The target is the HTH-type transcriptional repressor YtrA, from unclassified Planctomycetota.

Target sequence: MIDWRVDTEAPEPPSQQLVERCLDGIARGDLAPGDKLPSVRALAGLALVNHNTVARAYRELDLIGAVRGEGGRGVFVTEAGPQIARQRRAATTWSDFERALETALRAGHSIEDLSERVRTAESKRRPA

Starting nanobody, numbered sequentially along the chain: EVQLVESGGGLVQAGGSLRLSCVASGITLSGNSLAWYRQPPGNERDWVATIYEDFTYYADSVKGRFTVSRDNAKNTLYLQMNSLEPEDTATYYCWDRTNRIWGQGTLVTVSS

Predicted complex (target, then binder):
Amino acid sequence: MIDWRVDTEAPEPPSQQLVERCLDGIARGDLAPGDKLPSVRALAGLALVNHNTVARAYRELDLIGAVRGEGGRGVFVTEAGPQIARQRRAATTWSDFERALETALRAGHSIEDLSERVRTAESKRRPA
Amino acid sequence: EVQLVESGGGLVQAGGSLRLSCVASGITLSGNSLAWYRQPPGNERDWVATIYEDFTYYADSVKGRFTVSRDNAKNTLYLQMNSLEPEDTATYYCWDRTNRIWGQGTLVTVSS
Repeated sequence: MIDWRVDTEAPEPPSQQLVERCLDGIARGDLAPGDKLPSVRALAGLALVNHNTVARAYRELDLIGAVRGEGGRGVFVTEAGPQIARQRRAATTWSDFERALETALRAGHSIEDLSERVRTAESKRRPA
Repeated sequence: EVQLVESGGGLVQAGGSLRLSCVASGITLSGNSLAWYRQPPGNERDWVATIYEDFTYYADSVKGRFTVSRDNAKNTLYLQMNSLEPEDTATYYCWDRTNRIWGQGTLVTVSS
């Protein structure tokens, strides 16, 4: 189940947050090709944003090809949607990682320290 | 009249390269969401790549081998195809997703 809530304290605009949540849902398989997204009105209610914010998010998703509007019938995930979603998500997470890495280097952490942190994080994710 | 005309197809040996072009007339491609699709013989049309603004997306089967790009001054969409394999054999179509217009197609045959 996709959590549509927008974080009003985050720096990203609400429409961008909705785009990311939708792409995450498609990439994880919570939304499959042919699945219908919530109506603009319904999602505006779920996310507590105005309908123009949702319309902007849906337009962005349509323009990259992850979804397609079908007139009054609604907005649907495309056959290309999962591959597009994974690629867009991967680019975003690499950008986030690079930004955090730059910040850590400026704070005085060494490459050696940061590499160890990465190895430690990997160990906790994998069963021994 | 509005047309998308593909060119650059042909016969190439496996491992070879081709560059496809899609020239638009009667519409401007700048700012549009554009895509390449391909239809292998006897099969359905499959998505290959999409370009919108600076974002590019690729089908898993072509990622790392194909590159989509555009030249707004020439009103042209490109598909650079490297490391071609026999399974890449298909008629390739450009698609203006924004205006919902298909090109006529250009045949690519990759021999082993």

All structures and binding effects described here are computed predictions, and none has been measured.

## Round 1: R97Q

Here's the takeaway for R97Q: predicted binding deteriorates sharply. The binder's Arg97, in CDR3, forms a salt bridge with target Asp62, hydrogen-bonds to the backbone of Asp62 and Val67, and rests against Gly65, though it also lies near the like-charged Arg68. With glutamine, no reliable binding arrangement emerges, so we cannot say which loss matters. The starting design remains the current lead.

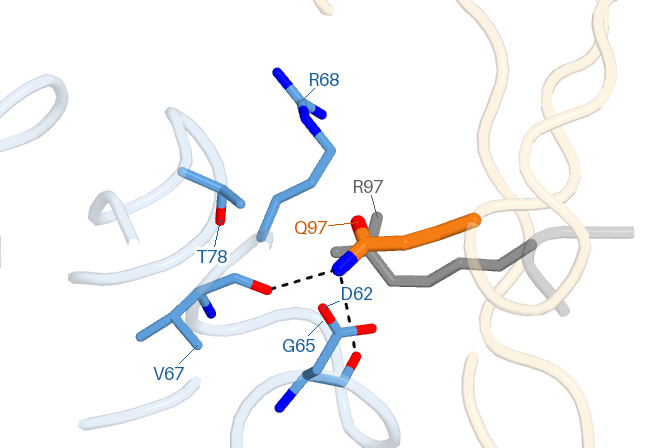
R97Q, with the old side chain in gray, the new one in orange, and target residues including Asp62, Gly65, Val67 and Arg68 in blue. Here and below, any dashes link polar atoms that lie close in one sampled model; a bond that most other predictions lack is treated as absent in the text.

## Round 2: R100W

Note on R100W: predicted binding goes down. The binder's Arg100, also in CDR3, lies against target Arg68. Tryptophan keeps that contact and removes the pairing of positive charges, which sounds helpful, but binder Arg97 loses touch with target Gly65. The bulky ring may disturb the loop. Arg100 stays.

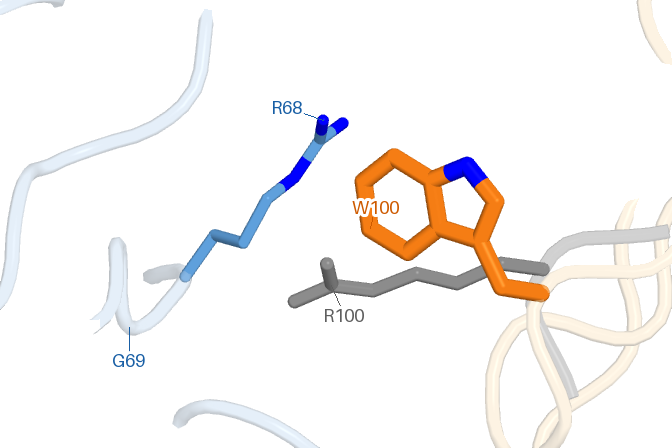
R100W beside target Arg68 and Gly69.

## Round 3: Y57H

The thing to know about Y57H is that it is predicted to weaken the interaction greatly. In CDR2, the binder's Tyr57 nestles against target Ile64, Ile84, Gln87 and Arg88, and hydrogen-bonds to Arg88. The histidine variant cannot be placed with confidence. Its smaller, more polar ring probably cannot both cover the isoleucines and reach the arginine, and tyrosine is retained.

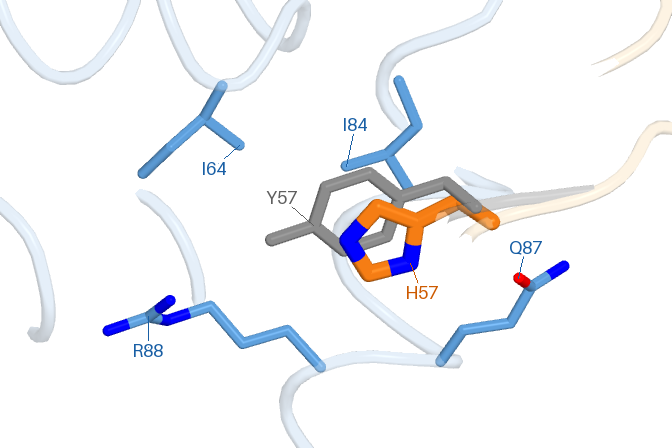
Y57H among target Ile64, Ile84, Gln87 and Arg88.

## Round 4: Y52V

Built from the current lead, the Y52V variant is predicted to be neither appreciably stronger nor weaker. The binder's Tyr52, in CDR2, touches only target Leu63. Valine touches both Leu63 and Ile64, while binder Arg100 is no longer close to the charge of target Arg68. In this arrangement, a small hydrophobic side chain seems to do as much as the ring. The lead is unchanged.

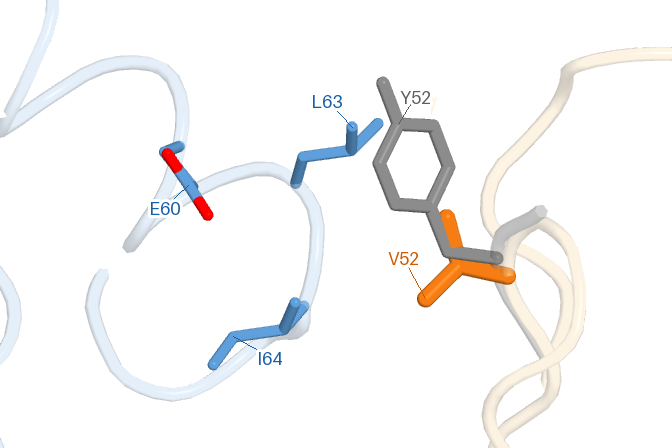
Y52V near target Glu60, Leu63 and Ile64.

## Round 5: Y58T

Here's the takeaway for Y58T: predicted binding improves. This CDR2 position hydrogen-bonds to target Gln87 through its backbone, and does so with either side chain. The differences appear elsewhere: binder Tyr52 gains a hydrogen bond to target Glu60 and contact with Ile64, although binder Glu53 also comes near Glu60's negative charge. Threonine, which is compact and favors extended backbones, may let CDR2 settle more snugly. This variant becomes the current lead.

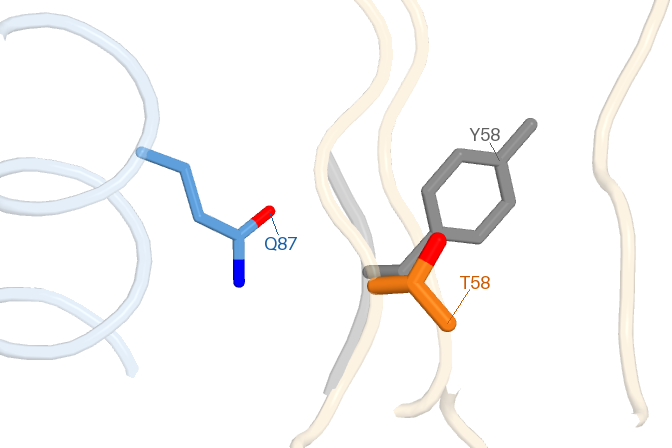
Y58T next to target Gln87.

## Round 6: R97N

Note on R97N: predicted binding goes up. The binder's Asn97 keeps the hydrogen bond to the backbone of target Asp62, but gives up the salt bridge and the contacts with Gly65 and Val67. In exchange it hydrogen-bonds to target Arg68, against which binder Arg100 now packs.

A short, neutral amide seems well suited to a spot between an acidic and a basic residue. Glutamine's extra carbon may spoil that fit, though it was tried before Thr58 was in place. Asn97 joins Thr58 in the current lead.

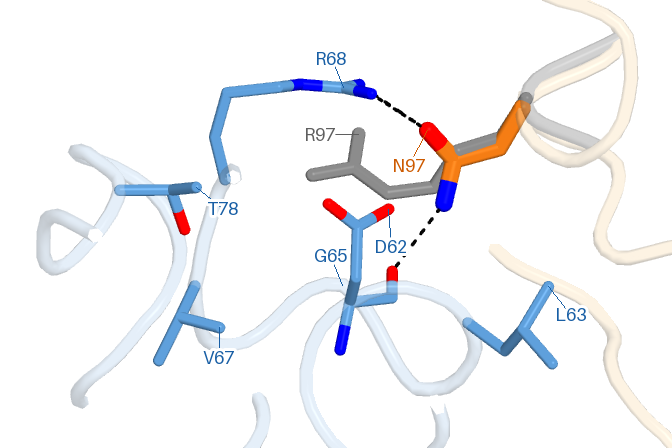
R97N with target residues including Asp62, Gly65, Val67 and Arg68.

## Round 7: S33K

The thing to know about S33K is that it severely weakens the predicted interaction. The binder's Ser33, in CDR1, sits against target Leu63 and hydrogen-bonds to its backbone. Lysine yields no trustworthy model of the complex. A serine this close to the target's main chain probably leaves little room for a long, charged replacement. Ser33 is kept.

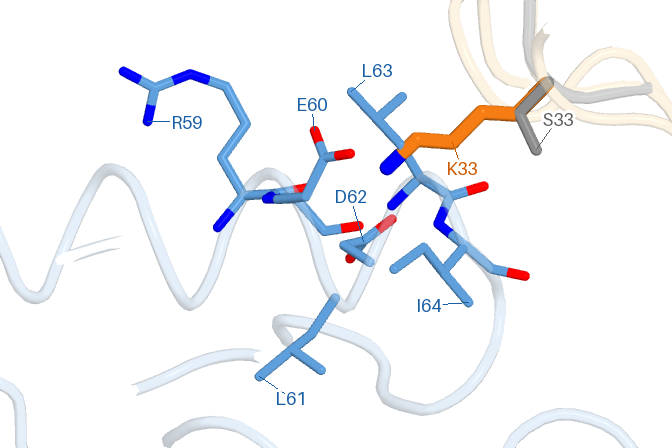
S33K laid onto the earlier design's pose, beside target Arg59 through Ile64.

## Round 8: N97D

Made from the current lead, the N97D variant is predicted to be a much weaker binder. Aspartate is nearly the same shape as the binder's Asn97 and might be expected to attract target Arg68, yet its placement on the target is uncertain. It cannot donate a hydrogen bond to the backbone of target Asp62, and it would bring negative charge near that acidic residue. Either could explain the drop, and Asn97 stays.

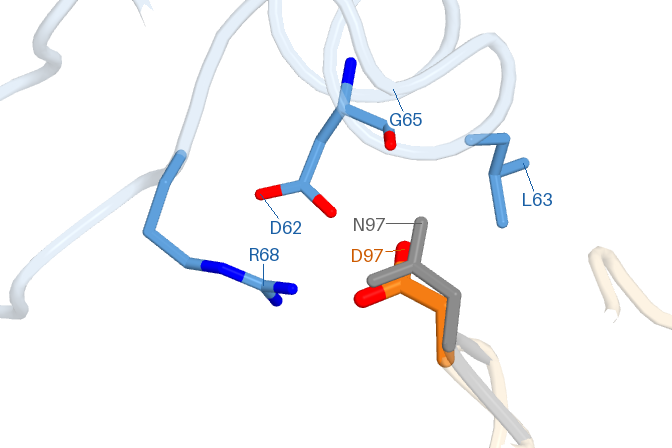
N97D laid onto the earlier design's pose, near target Asp62, Leu63, Gly65 and Arg68.

## Round 9: S33I

Here's the takeaway for S33I: predicted binding deteriorates badly. Isoleucine might seem a natural partner for target Leu63, but it lacks the hydroxyl that suits the binder's Ser33 to bonding with that residue's backbone. No dependable pose results. Taken with lysine, this suggests that the position needs small size, a hydroxyl, or both. The lead keeps serine.

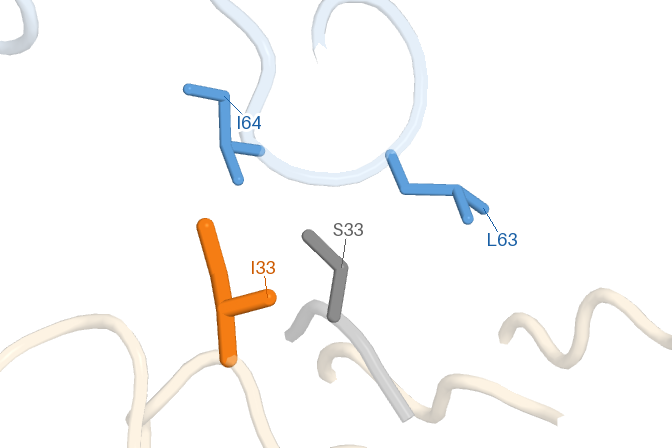
S33I beside target Leu63 and Ile64.

## Round 10: T58Y

Note on T58Y: predicted binding goes down. Restoring the binder's original tyrosine preserves the backbone hydrogen bond to target Gln87. However, binder Tyr52 loses its hydrogen bond and packing with target Glu60, and binder Glu53 moves away from Glu60 too. This largely mirrors round 5, supporting the idea that position 58 acts indirectly by positioning CDR2. Thr58 remains.

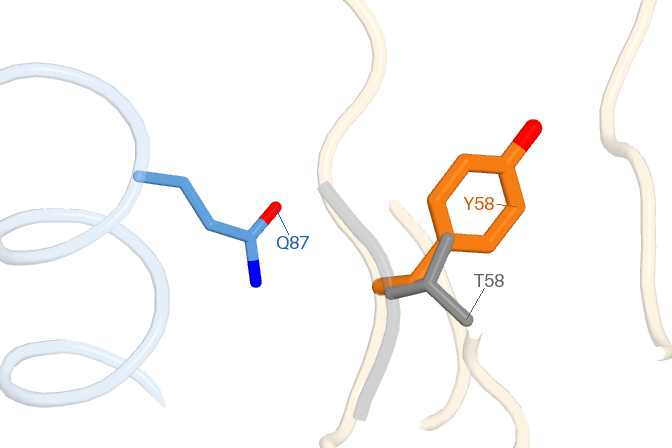
T58Y next to target Gln87.

## Round 11: Y52R

The thing to know about Y52R is that it is expected to weaken the interaction considerably. In the current lead, the binder's Tyr52 hydrogen-bonds to target Glu60 and packs against Glu60, Leu63 and Ile64. Arginine forms a salt bridge with Glu60 and still touches the other two, but the binder shifts. Its Phe55 leaves target Arg88 and Ala91, and its Glu53 withdraws from Glu60. The salt bridge apparently cannot make up for this rearrangement, so Tyr52 stays.

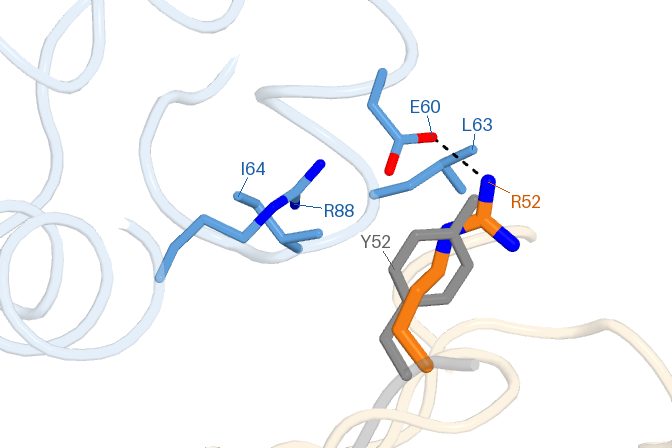
Y52R with target Glu60, Leu63, Ile64 and Arg88.

## Round 12: Y52F

The Y52F variant, built from the current lead, is the weaker binder in the prediction. Removing only the hydroxyl leaves the binder's Phe52 touching target Leu63, without Glu60 or Ile64. Again binder Phe55 parts from target Arg88 and Ala91, and binder Glu53 from target Glu60. The hydroxyl seems to hold the ring, and the loop around it, in position. Tyrosine is retained.

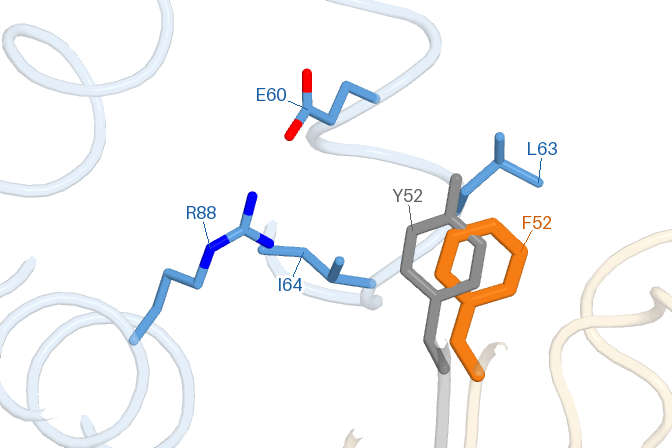
Y52F with target Glu60, Leu63, Ile64 and Arg88.

## Round 13: Y52M

Here's the takeaway for Y52M: predicted binding deteriorates steeply. Like phenylalanine, the binder's Met52 touches only target Leu63, and the same Phe55 and Glu53 contacts disappear. The contacts do not explain why it fares worse, though flexibility may contribute. Valine's tolerance in round 4 came before Tyr52 had engaged target Glu60, when there was presumably less to lose. The lead is unchanged.

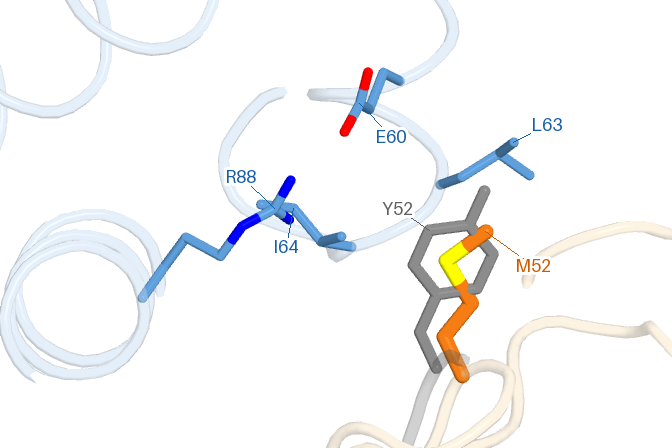
Y52M with target Glu60, Leu63, Ile64 and Arg88.

## Round 14: T98E

Note on T98E: predicted binding goes far down. The binder's Thr98, in CDR3, rests against target Leu63, and the glutamate variant finds no convincing position on the target. A longer, charged side chain is probably costly to bury against leucine, especially with target Asp62 nearby. Thr98 is kept.

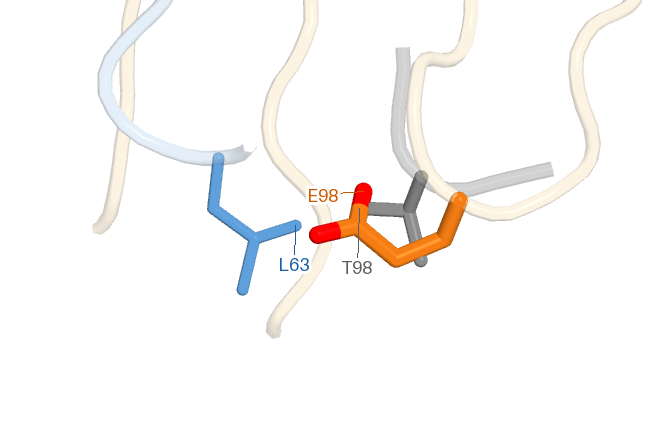
T98E laid onto the earlier design's pose, beside target Leu63.

## Round 15: Y52D

The thing to know about Y52D is that it drastically weakens the modelled interaction. The binder loses Tyr52's contacts as a guide to its position, and no reliable pose emerges. Aspartate offers little surface for target Leu63 and Ile64, and would likely repel target Glu60 where tyrosine hydrogen-bonds to it. Tyr52 stays.

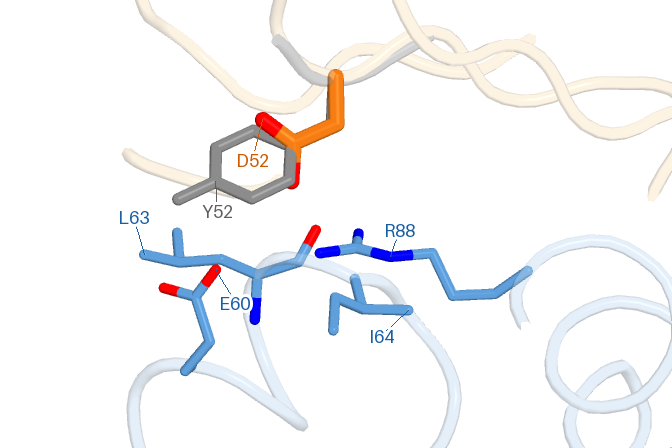
Y52D laid onto the earlier design's pose, near target Glu60, Leu63, Ile64 and Arg88.

## Round 16: Y57H

Built this time on the lead carrying Thr58 and Asn97, the Y57H variant is again predicted to be a far weaker binder. Tyr57 still contacts target Ile64, Ile84, Gln87 and Arg88, and histidine again leaves the binding arrangement unresolved. The gains elsewhere do not appear to make this tyrosine dispensable, and it remains.

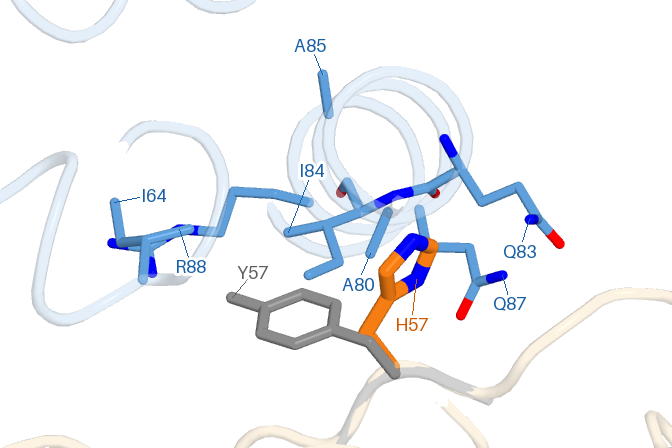
Y57H laid onto the earlier design's pose, among target residues including Ile64, Ile84, Gln87 and Arg88.

## What this target wants

The best design is the round 6 lead, carrying Y58T and R97N. It has a confidently modelled interface and is predicted to bind far better than the starting nanobody.

Final sequence: EVQLVESGGGLVQAGGSLRLSCVASGITLSGNSLAWYRQPPGNERDWVATIYEDFTYTADSVKGRFTVSRDNAKNTLYLQMNSLEPEDTATYYCWDNTNRIWGQGTLVTVSS

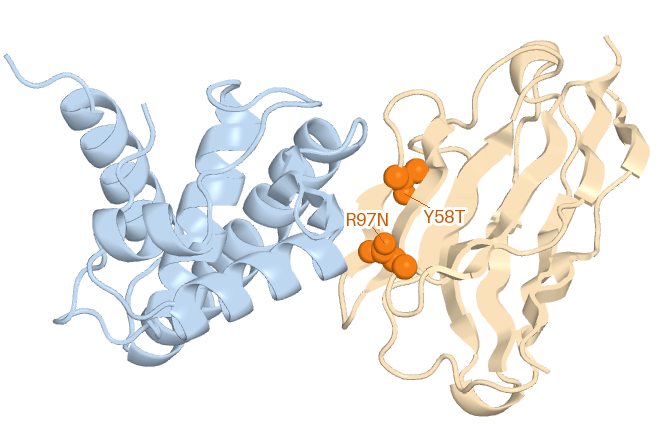
The whole final complex, with the target in pale blue, the binder in pale orange, and the side chains that differ from the start as orange spheres.

The predictions favor covering the target's hydrophobic Leu63, Ile64 and Ile84 while hydrogen-bonding to the polar groups around them. On the binder, that means tyrosine at 57 to reach target Arg88, tyrosine at 52 to reach target Glu60, and compact threonine at 58, which appears to position the loop. Against target Leu63, small hydroxyl-bearing residues are preferred at binder positions 33 and 98.

At binder position 97, the predictions favor asparagine, linking the backbone of target Asp62 to Arg68. Binder Arg100 is worth keeping: in the final model it forms a salt bridge with target Asp62, packs against Arg68 and hydrogen-bonds to the backbone of Gly69. The binder's Trp47 contacts target Ala80, Gln83 and Ile84, its Asp60 engages target Gln83 and Arg86, and its Phe55 touches target Arg88 and Ala91, but none of those three is tested by substitution.

The predictions argue against bulk at binder position 33, histidine at 57, glutamine at 97, tryptophan at 100, and acidic residues at 52, 97 or 98. They also discourage giving up Tyr52 once it engages target Glu60, even in exchange for a salt bridge.